Designing a Minibinder Against a Pseudoclavibacter DUF222 Protein

The target is a DUF222 domain-containing protein from an unclassified Pseudoclavibacter, and the sequence used here may represent one domain of it. The site spans several helices and adjoining loops, and mixes charged and nonpolar side chains. The binder is a helical minibinder of 88 residues. All structures and binding effects described here are computed, and none is a laboratory measurement.

Target sequence: MDALLLNERKDEIRQLRAAELTRLADRTSTLDDLLERASTPEGEPLRRLRILQVLVTAGVANAVAVRAIRLAVDEVEESVDRPTTLTLAWLMDARSGARRLDALGDALTDREVAPGRGYPFAAPSRVRR

Starting binder: MSLEEIFEKFAKEVVEILKKMLEKAREKAEAEGGSEEALAAVIAKNKFKSEIKNELNEFRDKIREGRANKEELQEFMEKMKERVKKAQ

Predicted structure:
């Protein structure tokens, strides 16, 4: 009985993470949308997603994503052995998260680091009024 | 001044305003002990900053590709000033 409930919870977590990654891949969600969902109690399992996986899923080339993460770590002057293993929790830290998120955003909108369009932060087209 | 020089001066001013706006939200979040609500506000301000920077980059491309004139630049700058002012 307890094993069945644990397996159901693991499946729910996998489905939650898969759904969010699918929305990123389909361009129906952005990194910021994902972070907003991860800030809720229901979305807490999303905080374990690796930043690199999120960026690559959103269409950022792997080399560009790695460079952006390393630049963000350098900008905030932190010592991180394996920056590619950082998760969304690093971006959502109560004390340092704002600086970390700002640094990553700057790196992804720097044309030399991310020559693409500024996704994953930019929302898809929103035609209203 | 060229269109690009006018644009880049404006873009620098906008980015500085956005950085100060985000810094203010960060300081408020630290004062409130990093509550979930305070962090959500920081995320929302960062989202706005990212959207504006993306729009700046798109217009920069127009200028560099020769697809923008002075009237279009003035309209772009005026509309963006209003959006940033309302977000403050």
């Amino acid at each position: 009985m307890d094993a069945l409930l644990l397996n159901e919870r693991k499946d729910e977590i996998r489905q939650l993470r898969a759904a969010e990654l699918t929305r990123l891949a389909d361009r129906t969600s952005t990194l910021d949308d994902l972070l907003e969902r991860a800030s809720t109690p229901e979305g807490e399992p999303l905080r374990r997603l690796r930043i690199l996986q999120v960026l690559v899923t959103a269409g950022v080339a792997n080399a560009v994503a790695v460079r952006a993460i390393r630049l963000a770590v350098d900008e905030v002057e932190e010592s991180v052995d394996r920056p590619t293993t950082l998760t969304l929790a690093w971006l959502m830290d109560a004390r340092s998260g704002a600086r970390r998120l700002d640094a990553l955003g700057d790196a992804l909108t720097d044309r030399e680091v991310a020559p693409g369009r500024g996704y994953p932060f930019a929302a898809p087209s929103r035609v209203r009024r | 001044m060229s269109l690009e020089e006018i644009f880049e001066k404006f873009a620098k001013e906008v980015v500085e305003i956005l950085k100060k706006m985000l810094e203010k939200a960060r300081e408020k979040a630290e004062a409130e002990g990093g509550s979930e609500e305070a962090l959500a506000a920081v995320i929302a301000k960062n989202k706005f900053k990212s959207e504006i920077k993306n729009e700046l980059n798109e217009f920069r491309d127009k200028i560099r590709e020769g697809r923008a004139n002075k009237e279009e630049l003035q309209e772009f700058m005026e509309k963006m000033k209003e959006r940033v002012k309302k977000a403050q």

Each candidate is made from, and compared with, the parent sequence, meaning the best design up to that point. Edits always refer to the binder.

Consider E30I in helix 1 with N54H in helix 2, which together are predicted to worsen binding. In the parent sequence, E30 only grazes target R95, and N54 lies at the edge of target G118 and A122. The candidate cannot be placed reliably, and such faint original contacts do not explain the loss.

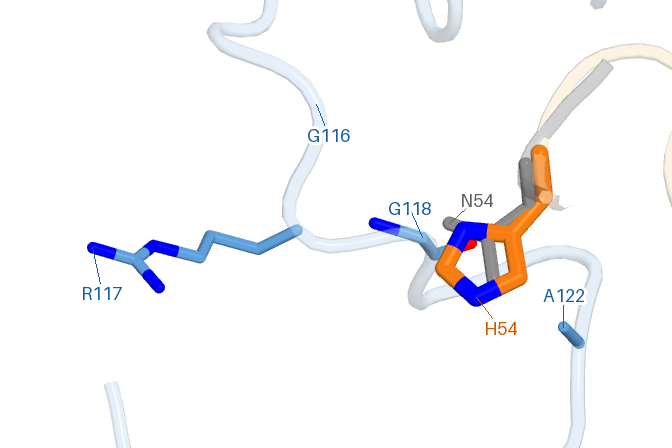
N54H near target G116, R117, G118 and A122, with the old side chain in gray, the new one in orange and target residues in blue. In every panel, a dashed line is a polar contact in that particular model; some don't hold up in repeat predictions, and the text doesn't count them.

The predicted outcome for E36I with I43T, both in helix 2, is a loss. Binder E36 only brushes target S39 and P41, whereas I43 rests on target L35. A smaller, polar threonine may suit that leucine poorly, but with no dependable model of the complex this is conjecture.

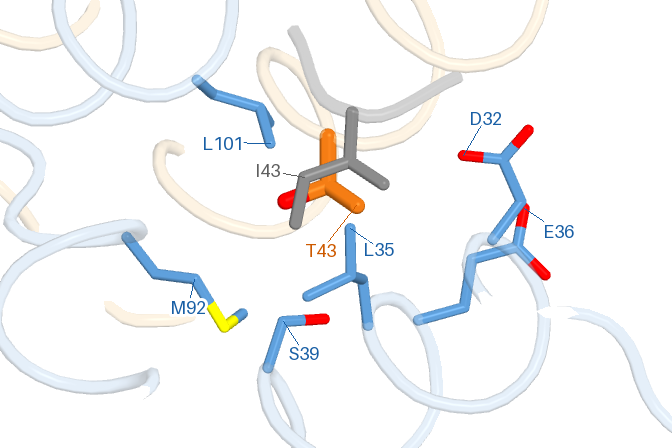
I43T with target D32, L35, E36, S39, M92 and L101.

For A44R with E55D in helix 2, the model expects binding to rise. A44 had no steady contact, and the longer arginine just reaches target E36, perhaps offering a favorable opposite charge. Position 55 stays clear of the target before and after. Both edits enter the parent sequence.

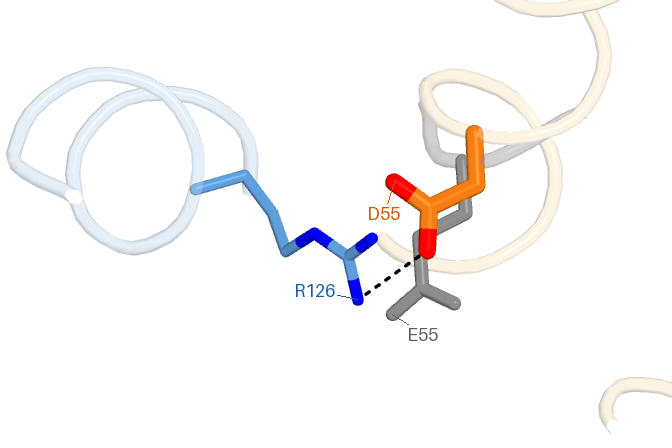
E55D with target R126.

L22M, E30K and M77K together give a much better predicted binder. In helix 1, methionine lies against target D102 as leucine did, while position 30 gives up its slight contact with target R95 and R99. Removing an acid near those arginines is not an obvious benefit, and position 77 in helix 3 makes no steady contact in either form. The gains appear in helix 2: K49 hydrogen-bonds to the backbone of target D102, N54 to that of target R117, and S50 meets target Y119, although N46 loosens from target L101. The binder may be seated better as a whole. All three edits are kept.

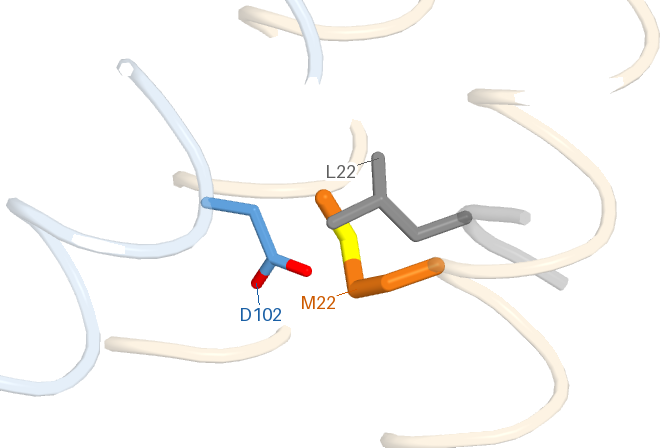
L22M beside target D102.

Carrying E36N, I43V and K79M, the binder is expected to attach about as firmly as the parent sequence, which stays in place. Position 36 trades target T40 and P41 for contact with target S39 and a hydrogen bond to target R47. The shorter V43 retains target L35, E36 and L101 but loses M92, and position 79 in helix 3 stays off the interface. Gains and losses may simply cancel.

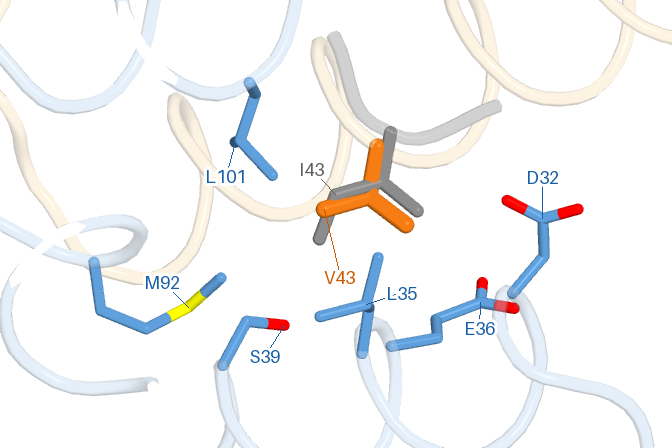
I43V among target D32, L35, E36, S39, M92 and L101.

In the E36V and N46K variant, predicted recognition of the target is far poorer. Binder E36 had rested on target T40 and P41, and N46 sat lightly among target L101, D102, G105 and Y119. A long, charged lysine may fit that partly nonpolar space badly, though no reliable binding arrangement emerges to show it.

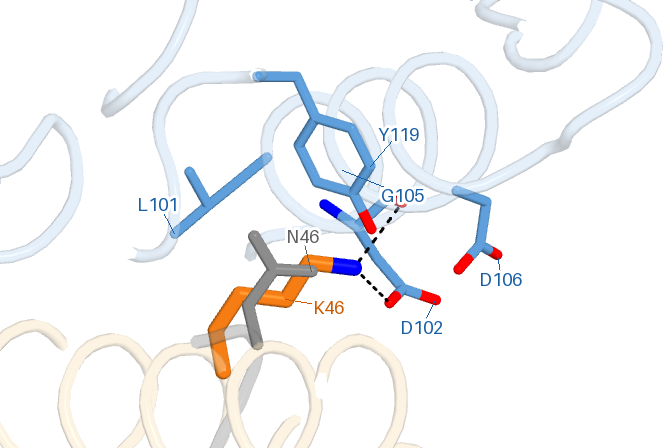
N46K with target L101, D102, G105, D106 and Y119.

Consider M22K with K79I, a pair predicted to worsen binding sharply. K22 still touches target D102 and adds a salt bridge to target D106, while position 79 remains out of contact. However, binder R26 leaves target A98 and R99, and K49 loses its bond to the backbone of target D102. The new charge pair seems to come at the expense of the surrounding fit.

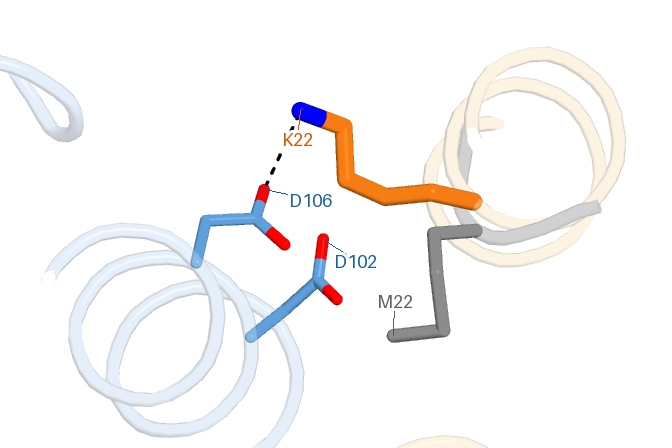
M22K with target D102 and D106, the old binder laid onto the new pose.

The computed outcome for R26S with A29L, both in helix 1, is a gain. R26 had lain against target A98 and R99 and formed a salt bridge with target D102. Serine instead sits against target G97 and A98 and hydrogen-bonds to the A98 backbone. Where A29 hardly reached target A98, leucine covers target A94 and G97. Binder K30 also meets target G97, and N46 regains target L101 as I43 loses it. These small target residues leave backbone accessible, so the pair plausibly lets the helix fit more closely. Both edits are carried forward.

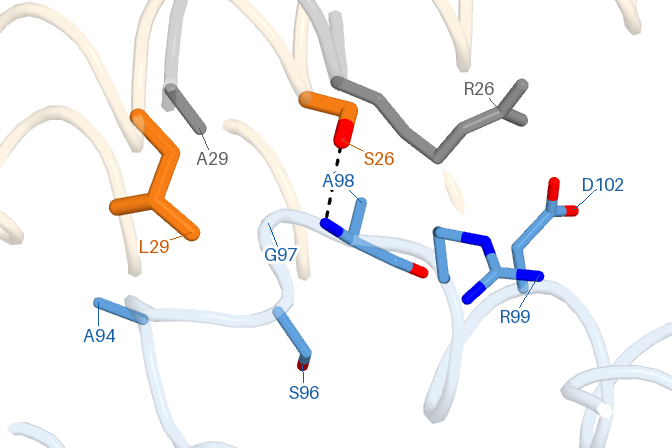
R26S and A29L with target A94, S96, G97, A98, R99 and D102.

For L29F, E36D and D61N, the model expects binding to fall steeply. The phenylalanine extends to target D93, but S26 loses target G97. The shortened D36 leaves target T40, and at position 61 in helix 2 a salt bridge with target R111 becomes a neutral hydrogen bond. Crowding and lost charge attraction could both contribute.

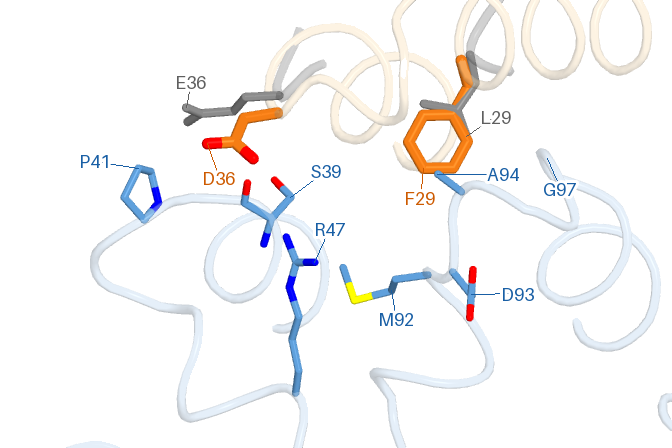
L29F and E36D with target S39, P41, R47, M92, D93, A94 and G97.

K53V with D61E gives a worse predicted binder. Valine keeps lysine's contact with target T109 but cannot form its salt bridge to target D106. E61, though still acidic, no longer holds target R111. Losing these charge pairs along helix 2 is the likely cost.

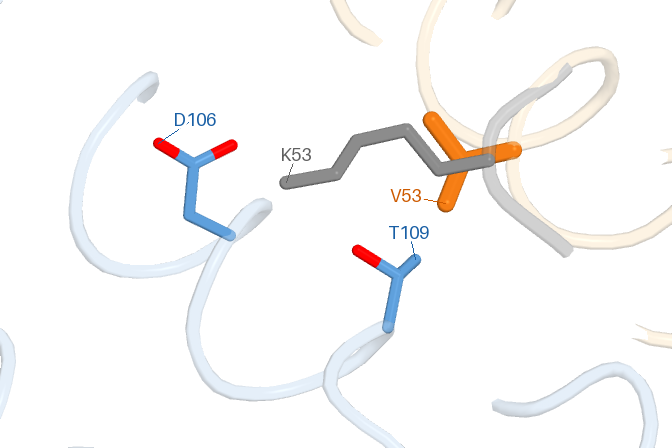
K53V with target D106 and T109.

Carrying M22N, I43V and K53P, the binder is predicted to attach far less firmly, and its position becomes uncertain. The edits replace side chains that met target D102, L35 and D106, respectively. I43V was tolerated in an earlier combination, so suspicion falls on the other two, especially proline, which removes a charge and tends to disrupt helices.

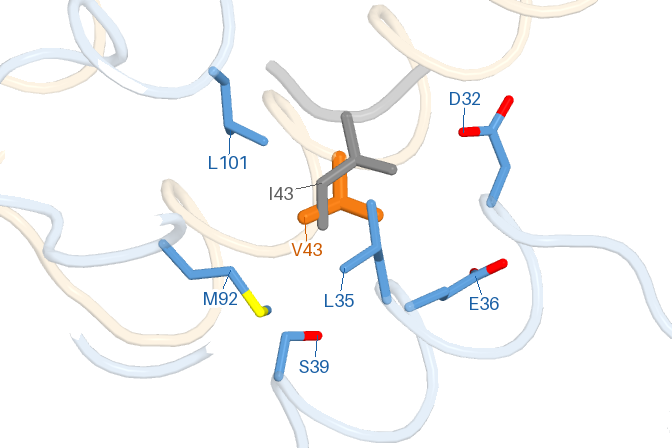
I43V and the surrounding target D32, L35, E36, S39, M92 and L101.

In the S26Q and L29W variant, modelled recognition is much poorer. Glutamine keeps the bond to the backbone of target A98 and adds one to target D102, while tryptophan spreads onto target D93 and A98. Yet positions 26 and 30 both lose target G97, suggesting that the added bulk holds helix 1 away from it.

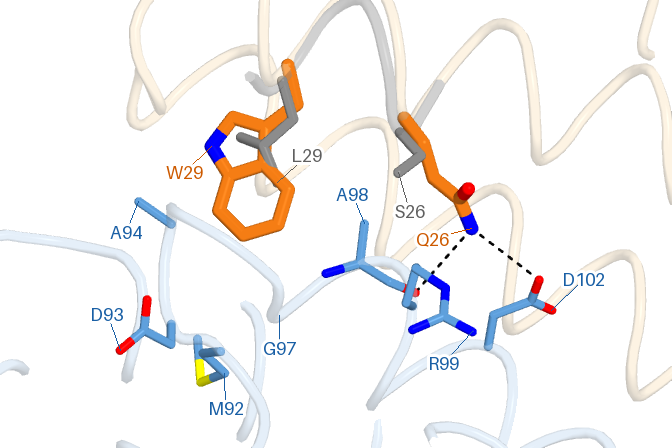
L29W and S26Q with target M92, D93, A94, G97, A98, R99 and D102.

Consider N46Y with N57Q in helix 2, which are expected to worsen binding greatly. Tyrosine reaches beyond target L101 to G105, Y119 and F121, and hydrogen-bonds to Y119. Q57, however, loses the hydrogen bonds that asparagine made with target T109 and R111. Binder L39, R44 and K49 also lose interactions, so the larger side chains may unsettle the whole helix.

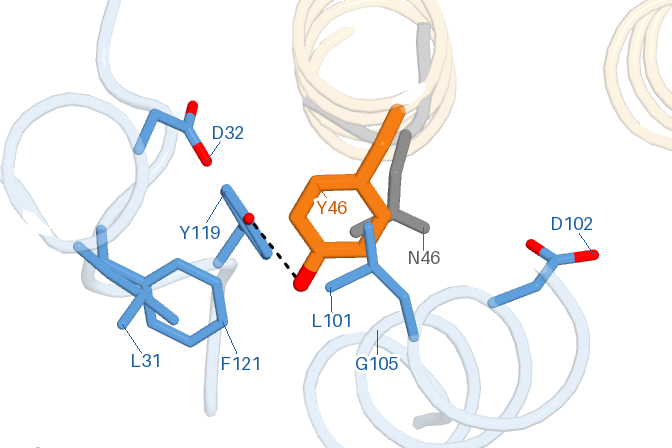
N46Y with target L31, D32, L101, D102, G105, Y119 and F121.

The predicted outcome for L29Y, S50P and K53E is a loss. Tyrosine bonds to the backbone of target M92 and reaches target A98 and L101, but the binder shifts on the target. P50 leaves target Y119 and F121 for T109, and E53 loses steady contact, as might be expected of an acid facing target D106.

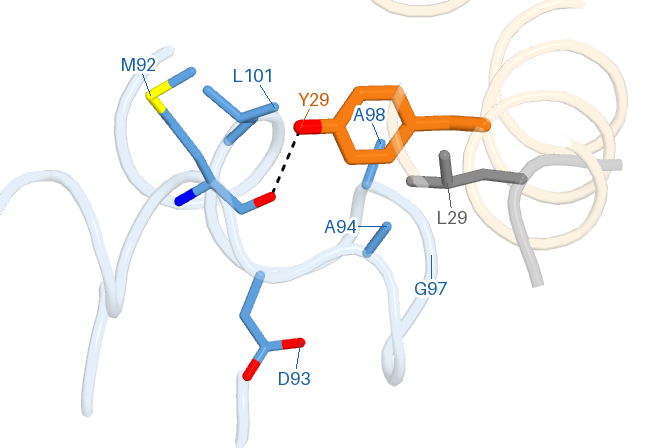
L29Y with target M92, D93, A94, G97, A98 and L101.

For A40L with E58D in helix 2, the model expects binding to hold. Leucine reaches target E36, which alanine did not. D58 forms salt bridges with target R111 and R117, where glutamate only skimmed R111. These additions bring no clear benefit, and neither edit is kept.

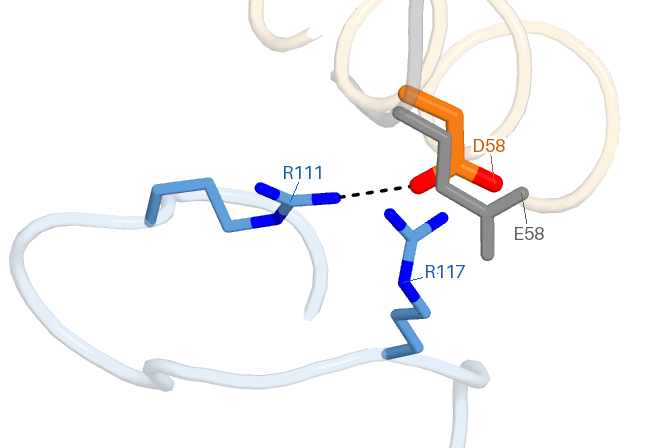
E58D with target R111 and R117.

N54E with E58D gives essentially no change in predicted binding. N54 had rested on target F121, and glutamate adds a salt bridge to target R111 and hydrogen bonds to the backbone of target G118 and Y119. D58 again pairs with target R111 and R117. Such polar contacts may only repay the cost of displacing water. The parent sequence stands.

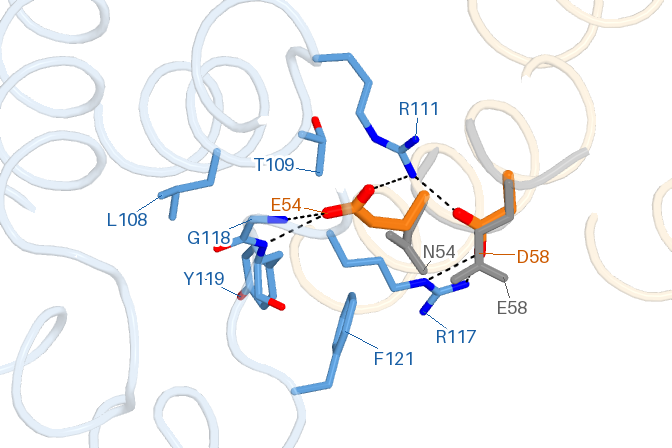
N54E and E58D with target L108, T109, R111, R117, G118, Y119 and F121.

Carrying V42I, S50A and E51Q in helix 2, the binder is expected to attach much less firmly. Isoleucine touches target A98 as valine did, but A50 loses target Y119 and Q51 loses target F121. Weaker coverage of this aromatic pair may matter, although the changes look small for so large a loss.

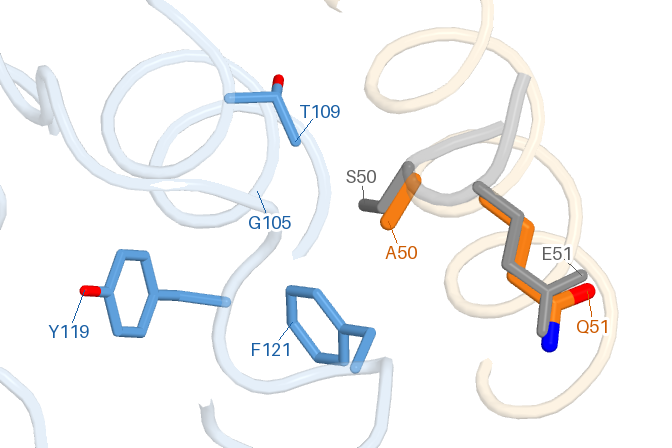
S50A and E51Q with target G105, T109, Y119 and F121.

In the L29A and K30E variant, which restores two starting residues, predicted recognition is far poorer. A29 scarcely reaches target A94, and E30 leaves target G97 for a glancing contact with target R95. The unchanged S26 also loses target G97 and A98, including its hydrogen bond. The serine therefore appears to depend on its neighbors to hold it in place.

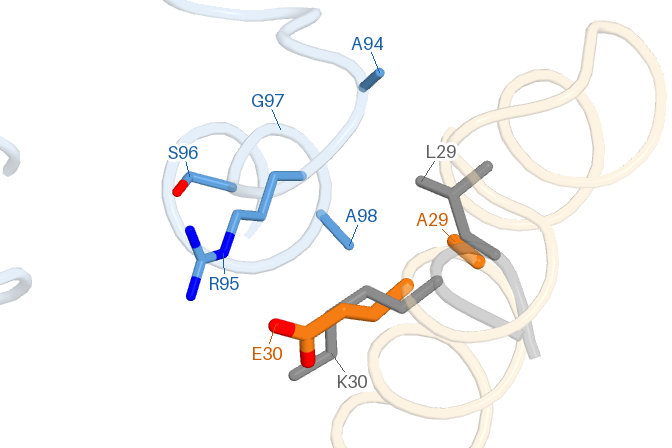
L29A and K30E with target A94, R95, S96, G97 and A98.

The best design overall carries L22M, R26S, A29L, E30K, A44R, E55D and M77K. It is predicted to bind far better than the starting binder, and its interface is modelled with confidence.

Final binder: MSLEEIFEKFAKEVVEILKKMMEKASEKLKAEGGSEEALAAVIRKNKFKSEIKNDLNEFRDKIREGRANKEELQEFKEKMKERVKKAQ

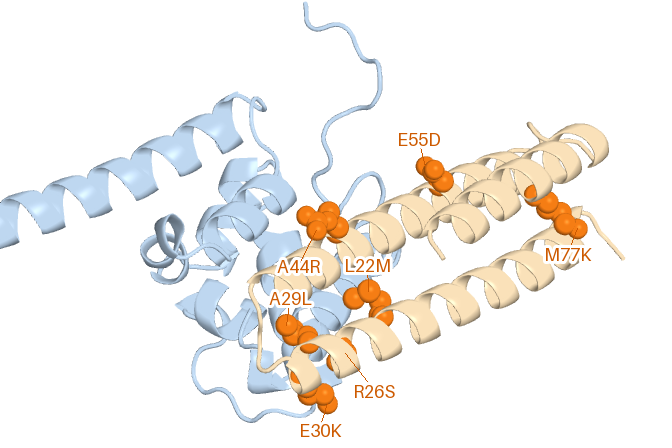
The final complex, with the target in pale blue, the binder in pale orange and side chains that differ from the start as orange spheres.

Because the edits came in groups, preferences at single positions remain inferences. On helix 1, the predictions favor a close fit over target A94, G97 and A98, with a small hydrogen-bonding residue at 26, a medium aliphatic one at 29 and lysine at 30. Methionine at 22 lies against target D102. On helix 2, they favor nonpolar residues at 39, 42 and 43 against target M92, A98 and L35, a compact asparagine at 46, and S50 and E51 beside the target's Y119 and F121. They also favor complementary charges, with R44 facing target E36, K49 and K53 facing target D102 and D106, and D61 facing target R111, supported by the hydrogen bonds of N57.

The predictions disfavor combinations that put aromatic rings or alanine at 29, long or bulky residues at 46, lysine or asparagine at 22, or proline in helix 2, as well as those that remove the lysine at 53. Extra acidic contacts near target R111 and R117 bring no clear predicted gain, and new contacts generally appear to help only when the existing fit survives them.